# Nanobody edits against peptidase inhibitor I78 from Sphingomonas

Target, peptidase inhibitor I78: MRSPFALALLALSACTAVPAESVERSGGECRSEGLGRYVGQAGTEANGAAILRDSGAKTLRWIAQGSVVTMEFSSERVNVKLDAQNRIEAVTCG

Starting nanobody, numbered sequentially along the chain: QVQLVETGGGLVQAGGSLRLSCAASGNNFRYFEMGWYRQAPGKQRELVAAISRGGSTEYADSVQGRFTISRDNAKNAVYLQMNSLTPEDTAVYFCNAIASHIDFPGELKLYWGQGTQVTVSS

The two are predicted to dock like this:
């Protein structure tokens, strides 16, 4: 009544705003749960975007077959390794 | 830095329509992969629609035929036209942008807006 459904004007919200909760919590730390489902799929921009968002990471690095990448570890990065046919071979945090 | 601001959310009756807008800062908008995601309470964030920098579009099965994503590179904006809304569409809608990382070639960087609430009443 009072404005339970209008209460959350901006972040509003039914029971409690969850405005960008996932985005906020994403201090950007990569999580790999469930990302194996992309293995075997094409290394497209759409799949890269989906992987990046699902991982919670701040950045995604493509690793083409045979390429050399820096050795530093980043807990806020997801790596997508591609095979010779540009298909996703592995998805790992680091 | 990319900042994204969503507008157009609100309360609407079932069967109604809303148009969401997302304004992006900066001059590099035409190179971004843009998208709309939504998150209902207690559920995981899910893709609603995406549009590539070349204009190719993708939709979740649940919104195909009802929602249309579009972009206007001159205005640095992406839009989501939502028709035939049902209570199942109630969620916070987030604009996102994915762009090449300026400092680390070969990487993509993700930006999210703060979200706008859409509430569909029966």
């Amino acid at each position: 009544m009072r404005s339970p459904f209008a209460l959350a004007l901006l972040a509003l919200s039914a029971c409690t705003a969850v405005p960008a909760e996932s985005v906020e919590r994403s201090g950007g730390e990569c999580r790999s749960e469930g990302l194996g489902r992309y293995v075997g799929q094409a290394g497209t921009e759409a799949n890269g975007a989906a992987i990046l968002r699902d991982s919670g990471a701040k950045t995604l690095r493509w690793i083409a077959q045979g390429s050399v990448v820096t050795m530093e570890f980043s807990s806020e990065r997801v790596n997508v390794k591609l095979d010779a046919q540009n298909r996703i071979e592995a998805v790992t945090c680091g | 830095q990319v900042q994204l601001v969503e507008t157009g959310g609100g309360l609407v009756q079932a069967g109604g329509s809303l148009r969401l807008s997302c304004a992006a800062s900066g001059n590099n908008f035409r190179y971004f992969e843009m998208g709309w995601y939504r998150q209902a309470p207690g559920k995981q964030r899910e893709l609603v629609a995406a549009i590539s920098r070349g204009g190719s579009t993708e939709y979740a099965d649940s919104v195909q035929g009802r929602f249309t994503i579009s972009r206007d590179n001159a205005k640095n904006a992406v839009y989501l036209q939502m028709n035939s809304l049902t209570p199942e569409d109630t969620a916070v809608y987030f604009c996102n942008a994915i762009a090449s990382h300026i400092d680390f070639p070969g990487e993509l960087k993700l930006y999210w807006g703060q979200g706008t609430q859409v509430t569909v009443s029966s």

All structures and binding outcomes here are computed predictions, and none has been measured experimentally.

## The base of CDR3

Round 1 makes the edit p.Asn96Lys in the binder's CDR3, and the predicted effect is negative. In the starting design, Asn96 forms a hydrogen bond with Arg53 on a helix of the target. With lysine, the model cannot place the binder reliably. A likely reason is that a neutral amide can accept a hydrogen bond from arginine, whereas lysine cannot and also brings a repelling positive charge. The starting design remains the running best.

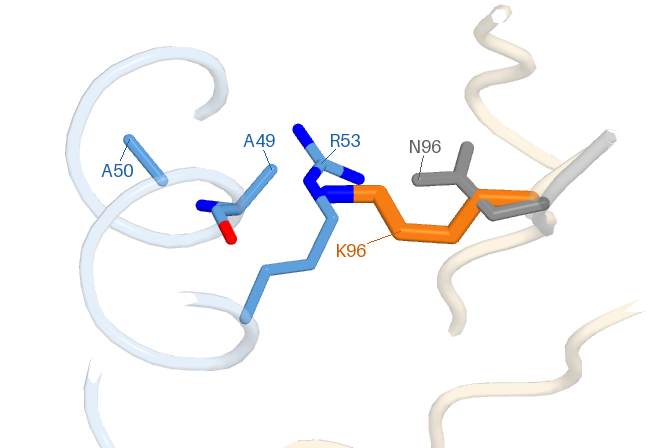
The p.Asn96Lys variant is laid onto the earlier pose near target Ala49, Ala50 and Arg53, with the old side chain gray, the new one orange and target residues blue. These views use one predicted model apiece and draw its polar contacts as dashes; the description keeps to bonds found in a majority of the models.

## CDR3 along the target strand

With p.Leu108Gln in round 2, predicted binding is weaker than for the starting design. Binder Leu108 makes a backbone-to-backbone hydrogen bond with Leu60, in a target strand, and also rests against that residue. The glutamine variant has no dependable docked position. Glutamine retains the backbone groups needed for the bond, so the loss probably comes from putting a polar amide against a nonpolar surface.

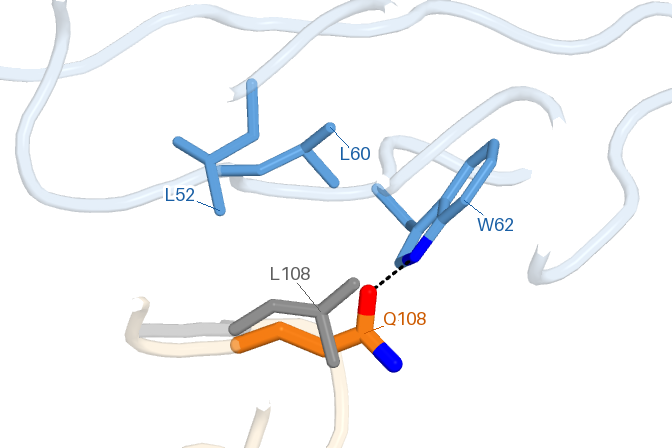
The edit p.Leu108Gln is shown with target Leu52, Leu60 and Trp62.

Round 3 tries p.Asn108 in place of leucine, written p.Leu108Asn, and predicted binding is again weaker. The binder's placement becomes uncertain, so the contacts with target Leu60 can no longer be assigned. Asparagine branches at the same point as leucine but ends in polar atoms, which suggests that a similar outline is insufficient without hydrophobic character.

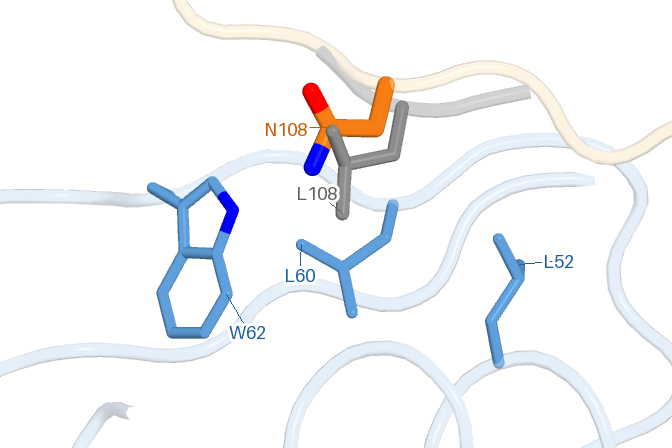
Target Leu52, Leu60 and Trp62 are drawn around p.Leu108Asn.

The predicted effect of p.Leu108Ile, in round 4, is negative. Isoleucine matches leucine in size and is also hydrophobic, yet the arrangement against target Leu60 gives way to an unresolved pose. Its branch lies at the beta carbon, next to the backbone, and may put bulk where this site cannot use it. The running best is still the starting design.

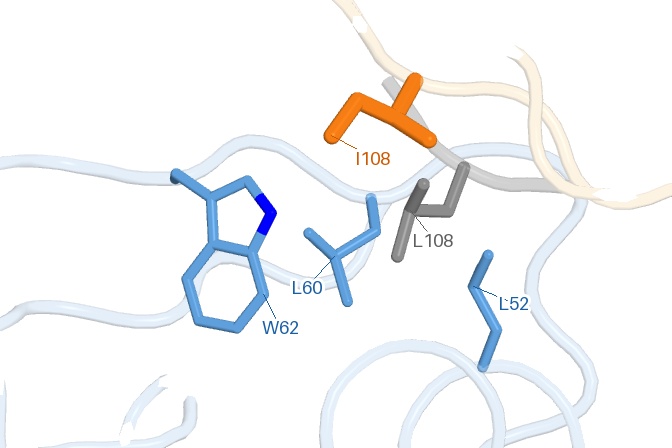
This view shows p.Leu108Ile beside target Leu52, Leu60 and Trp62.

## CDR1 and the target helix

Round 5 introduces p.Phe32His in CDR1, and predicted binding is much stronger. Binder Phe32 has no consistent contact with the target, whereas His32 lies against Glu45 of the target helix and forms a hydrogen bond with it. Histidine keeps a flat ring but adds nitrogens that can donate to a carboxylate, which plausibly suits this acidic spot.

The pose also shifts. Binder Arg30 gains a salt bridge with target Glu45, while binder Glu33 leaves the like charge of Glu45 and pairs with target Arg53. In CDR3, Leu108 now touches target Gly48, and Glu107 gives up its packing against target Leu60 and Arg61. The gain probably reflects this wider matching of charges as well as the new hydrogen bond. The edit is carried forward into the running best.

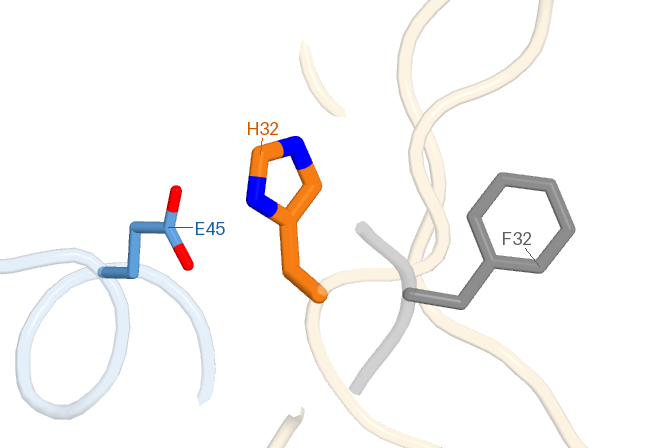
The edit p.Phe32His is shown with target Glu45, with the old binder laid onto the new pose.

For p.Arg30His in round 6, the predicted effect is strongly negative. Binder Arg30 forms a salt bridge with target Glu45, but His30 makes no lasting contact with the target. Histidine is shorter and mostly uncharged at neutral pH, so it probably lacks the reach and charge needed here. The running best keeps Arg30.

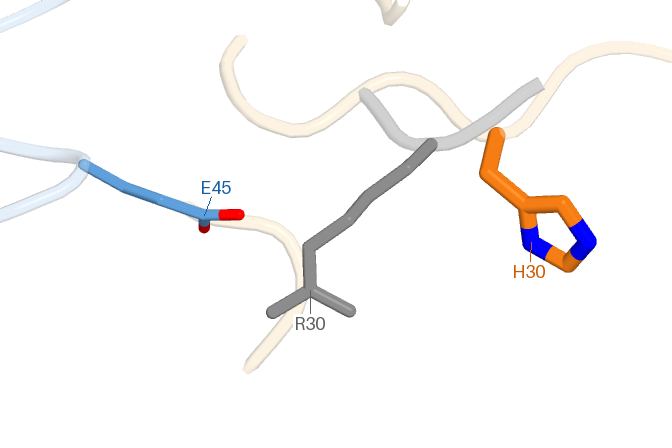
Target Glu45 is drawn with the edit p.Arg30His.

## CDR3 between the helix and the strand

Round 7 tests p.Leu108Val, and predicted binding is much weaker. In the running best, binder Leu108 touches both Gly48 on the target helix and Leu60 on the strand, while keeping its backbone bond to Leu60. With valine, the model finds no convincing complex. Valine is shorter and, like isoleucine, beta-branched, so it may be unable to span the space between helix and strand.

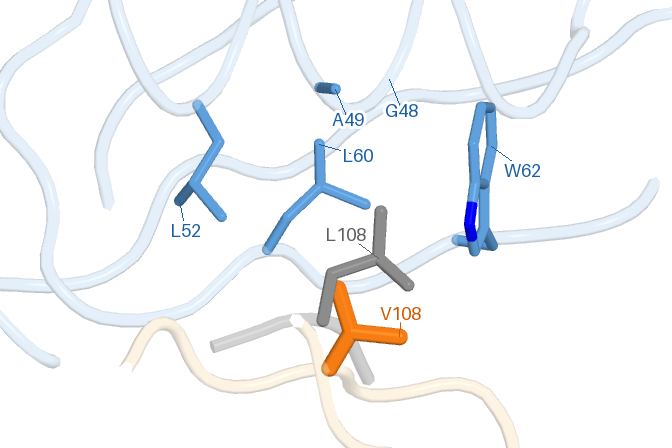
The edit p.Leu108Val appears among target Gly48, Ala49, Leu52, Leu60 and Trp62.

Predicted binding also falls sharply with p.Leu108Ala in round 8. Where leucine meets target Gly48 and Leu60, alanine offers only a methyl group, and the binder again has no well-defined position. Alanine is neither polar nor branched, so the site appears to need side-chain volume as well. The running best is unchanged.

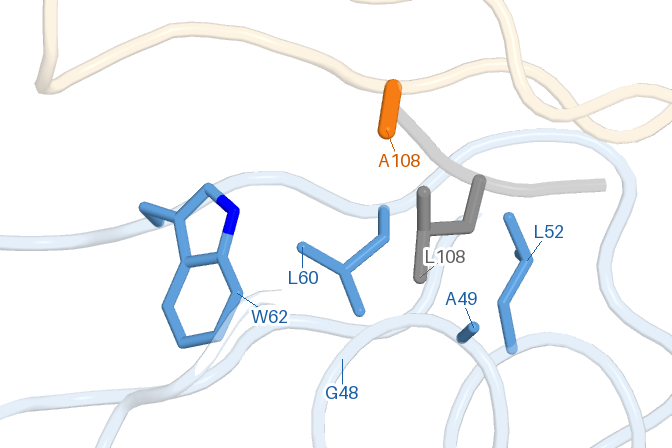
Target Gly48, Ala49, Leu52, Leu60 and Trp62 surround p.Leu108Ala.

In round 9, p.Gly106Phe has a positive predicted effect. Binder Gly106 makes a backbone-to-backbone hydrogen bond with Trp62 on the target strand, and Phe106 keeps that bond. No new contact at this position explains the improvement. One possibility is that replacing flexible glycine helps hold CDR3 in a shape suited to pairing with the strand. The running best now carries p.Phe32His/p.Gly106Phe.

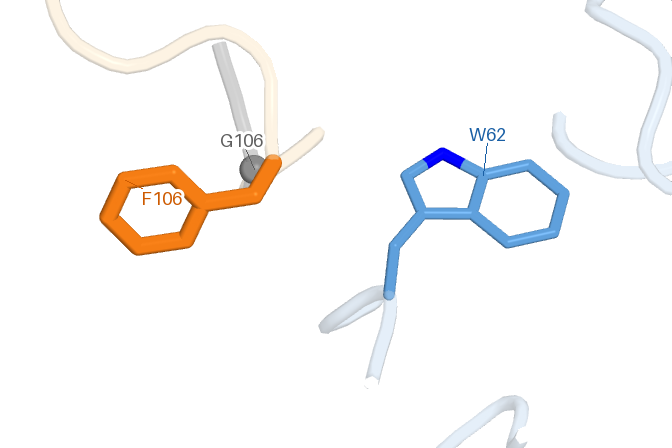
The edit p.Gly106Phe is shown next to target Trp62.

Round 10 applies p.Leu108Ile to this updated design, and the predicted effect is strongly negative. Here the only steady contact of binder Leu108 is its backbone bond with target Leu60, yet isoleucine leaves the whole pose in doubt. The contacts alone do not account for so large a loss, although it agrees with round 4 in suggesting that beta-branching fits poorly. The edit is dropped.

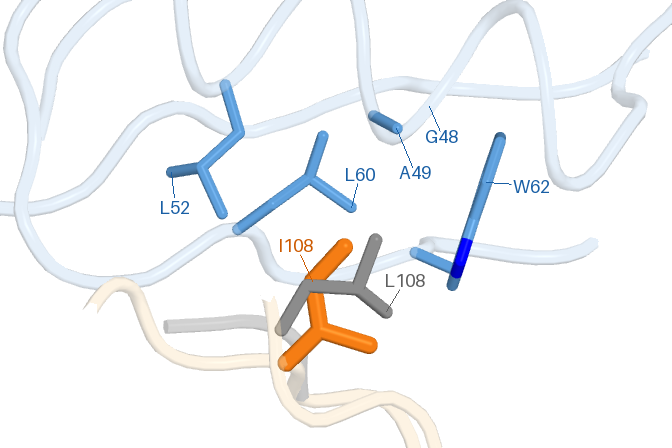
This close-up places p.Leu108Ile with target Gly48, Ala49, Leu52, Leu60 and Trp62.

## CDR2 and CDR3 around target Glu45

With p.Arg53Ser in the binder's CDR2, round 11 gives much weaker predicted binding. Binder Arg53, distinct from the target residue of the same name and number, only grazes target Glu45. The serine variant nevertheless cannot be docked with any certainty. So light a contact does not explain the result, but the arginine may supply useful positive charge near Glu45 or support the neighboring loops. It stays in the running best.

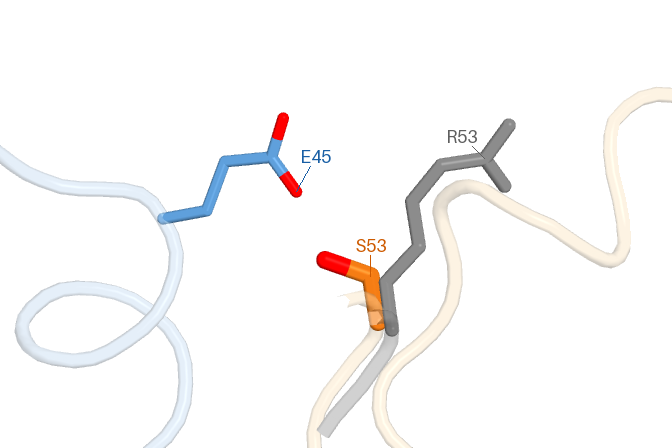
The p.Arg53Ser variant is laid onto the earlier pose beside target Glu45.

Round 12 makes the edit p.Leu108Trp, and predicted binding is stronger. Trp108 preserves the backbone bond that leucine makes with target Leu60, and adds packing against Glu45 and Gly48 on the helix and Leu60 and Trp62 on the strand. Target Gly48 has no side chain, which may leave room for the broad indole ring. Taken together, the variants suggest that this position needs a large, mostly nonpolar side chain without a branch at the beta carbon. The running best becomes p.Phe32His/p.Gly106Phe/p.Leu108Trp.

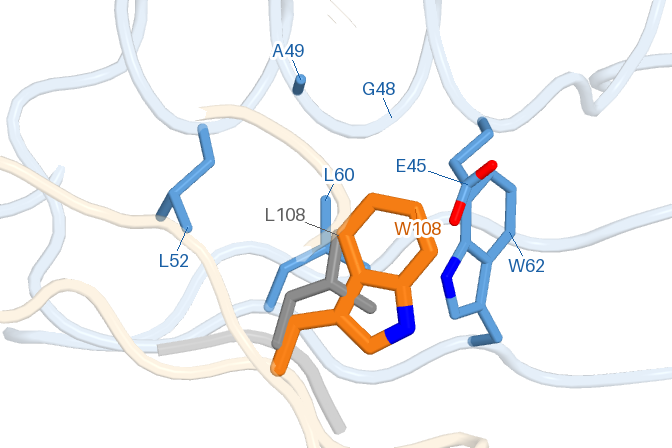
The edit p.Leu108Trp is drawn with target Glu45, Gly48, Ala49, Leu52, Leu60 and Trp62.

The predicted effect of p.Ser52Leu, a CDR2 edit in round 13, is strongly negative. Binder Ser52 has no persistent target contact, while the leucine presses against target Ala46 and the pose shifts. Binder Arg30 and His32 lose their hold on target Glu45, and binder Glu33 again sits near that like charge. Binder Asn96 and Ile98 regain their starting contacts with target Arg53, but these evidently do not compensate. The added bulk probably pushes CDR1 out of its favorable position, and the edit is not kept.

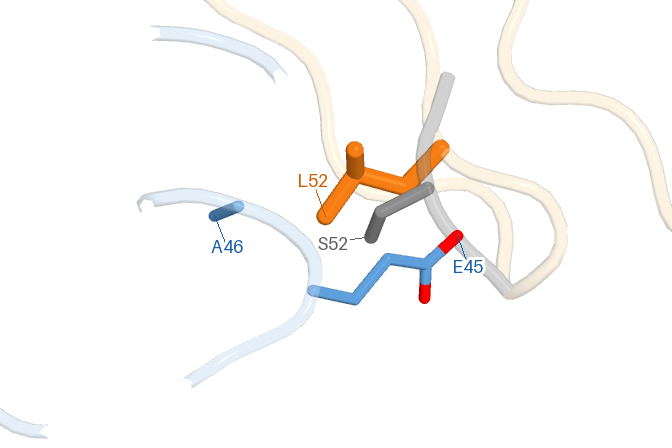
Target Glu45 and Ala46 are shown with p.Ser52Leu.

Round 14 repeats p.Arg53Ser, now with Trp108 present, and predicted binding is again much weaker. The slight contact of binder Arg53 with target Glu45 disappears, and this time the wider changes can be seen. Binder Arg30 loses its salt bridge to Glu45, and His32 loses its hydrogen bond and packing there. In CDR3, Glu107 gains packing against target Arg61 and a salt bridge with target Arg77, while Leu110 meets target Leu52. These gains do not offset the loss, which suggests that binder Arg53 matters by helping CDR1 engage Glu45. The running best retains it.

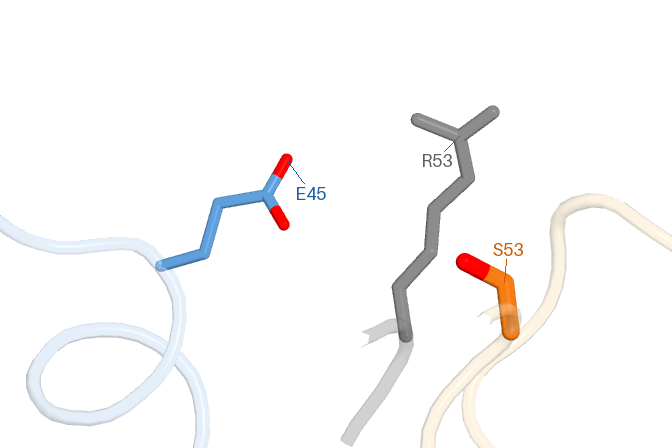
This view shows binder p.Arg53Ser with target Glu45.

## CDR1 beside target Arg53

In round 15, p.Glu33Asp makes predicted binding much weaker. Binder Glu33 lies against target Ala49 and forms a salt bridge with target Arg53, whereas the aspartate variant yields no trustworthy pose. The charge is the same, but the side chain is shorter by a methylene group. That length is probably needed to pass Ala49 and reach the arginine, and the running best keeps Glu33.

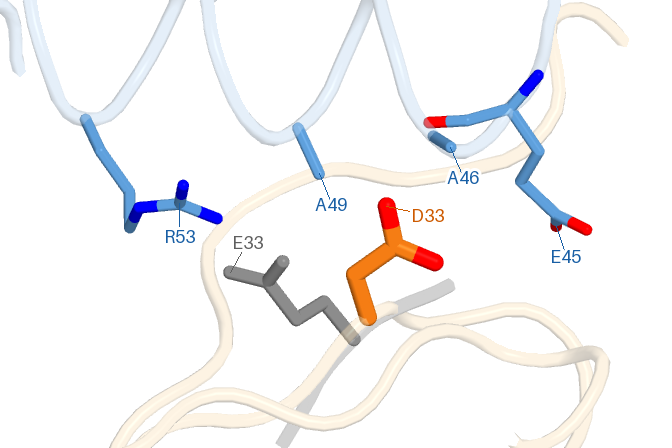
The p.Glu33Asp variant is laid onto the earlier pose near target Glu45, Ala46, Ala49 and Arg53.

## CDR3 beside the target loop

Round 16 tests p.Leu110Asp, with a strongly negative predicted effect. Binder Leu110 makes a backbone-to-backbone hydrogen bond with Lys58 in a target loop, and with aspartate the model settles on no clear binding position. A nearby lysine might seem to invite an acid, but the existing bond involves only backbone atoms. Aspartate may disfavor the extended backbone shape, or place a charge too near the nonpolar target Leu52. The edit is not carried forward.

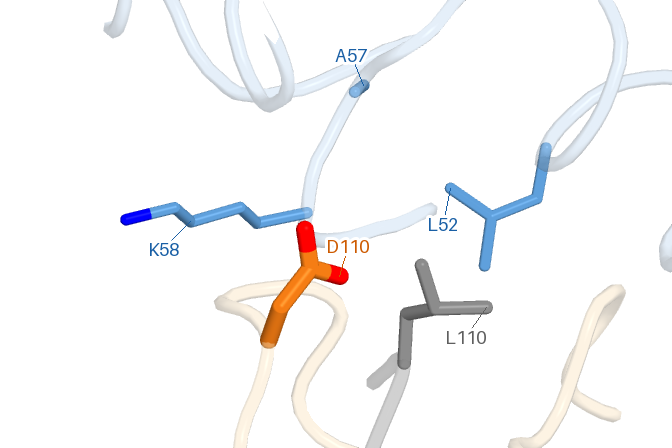
The p.Leu110Asp variant is laid onto the earlier pose with target Leu52, Ala57 and Lys58.

## The whole interface

The best design overall is p.Phe32His/p.Gly106Phe/p.Leu108Trp. Its predicted binding is much stronger than that of the starting nanobody, and its interface is modelled with confidence.

Final sequence: QVQLVETGGGLVQAGGSLRLSCAASGNNFRYHEMGWYRQAPGKQRELVAAISRGGSTEYADSVQGRFTISRDNAKNAVYLQMNSLTPEDTAVYFCNAIASHIDFPFEWKLYWGQGTQVTVSS

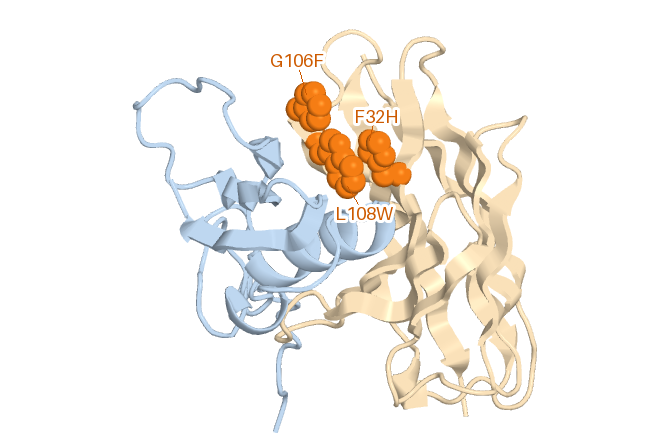
The final complex is shown with the target pale blue, the binder pale orange and the side chains that differ from the start as orange spheres.

On the target helix, the predictions favor precisely placed polar and charged partners. Target Glu45 takes a long cation at binder position 30 and a hydrogen-bonding histidine at 32, apparently supported by binder Arg53. Target Arg53 pairs with binder Glu33, which seems to need its full length, and with binder Glu58. Binder Ile98 covers target Ala49 and Leu52, and framework Gln44 touches target Val23, although positions 44, 58 and 98 are not varied here.

Along the target strand and adjoining loop, the predictions favor backbone pairing of binder positions 106, 108 and 110 with target Trp62, Leu60 and Lys58, respectively, with binder Lys109 resting on target Thr59. Phenylalanine suits 106 and, in the final complex, also lies against target Trp62. Position 108 does best with tryptophan, which bridges helix and strand.

The predictions disfavor small, amide-bearing or beta-branched residues at binder position 108, aspartate at 33 or 110, histidine at 30, lysine at 96, serine at 53 and the bulk of leucine at 52. Contacts gained elsewhere do not make up for losing the CDR1 interactions with target Glu45.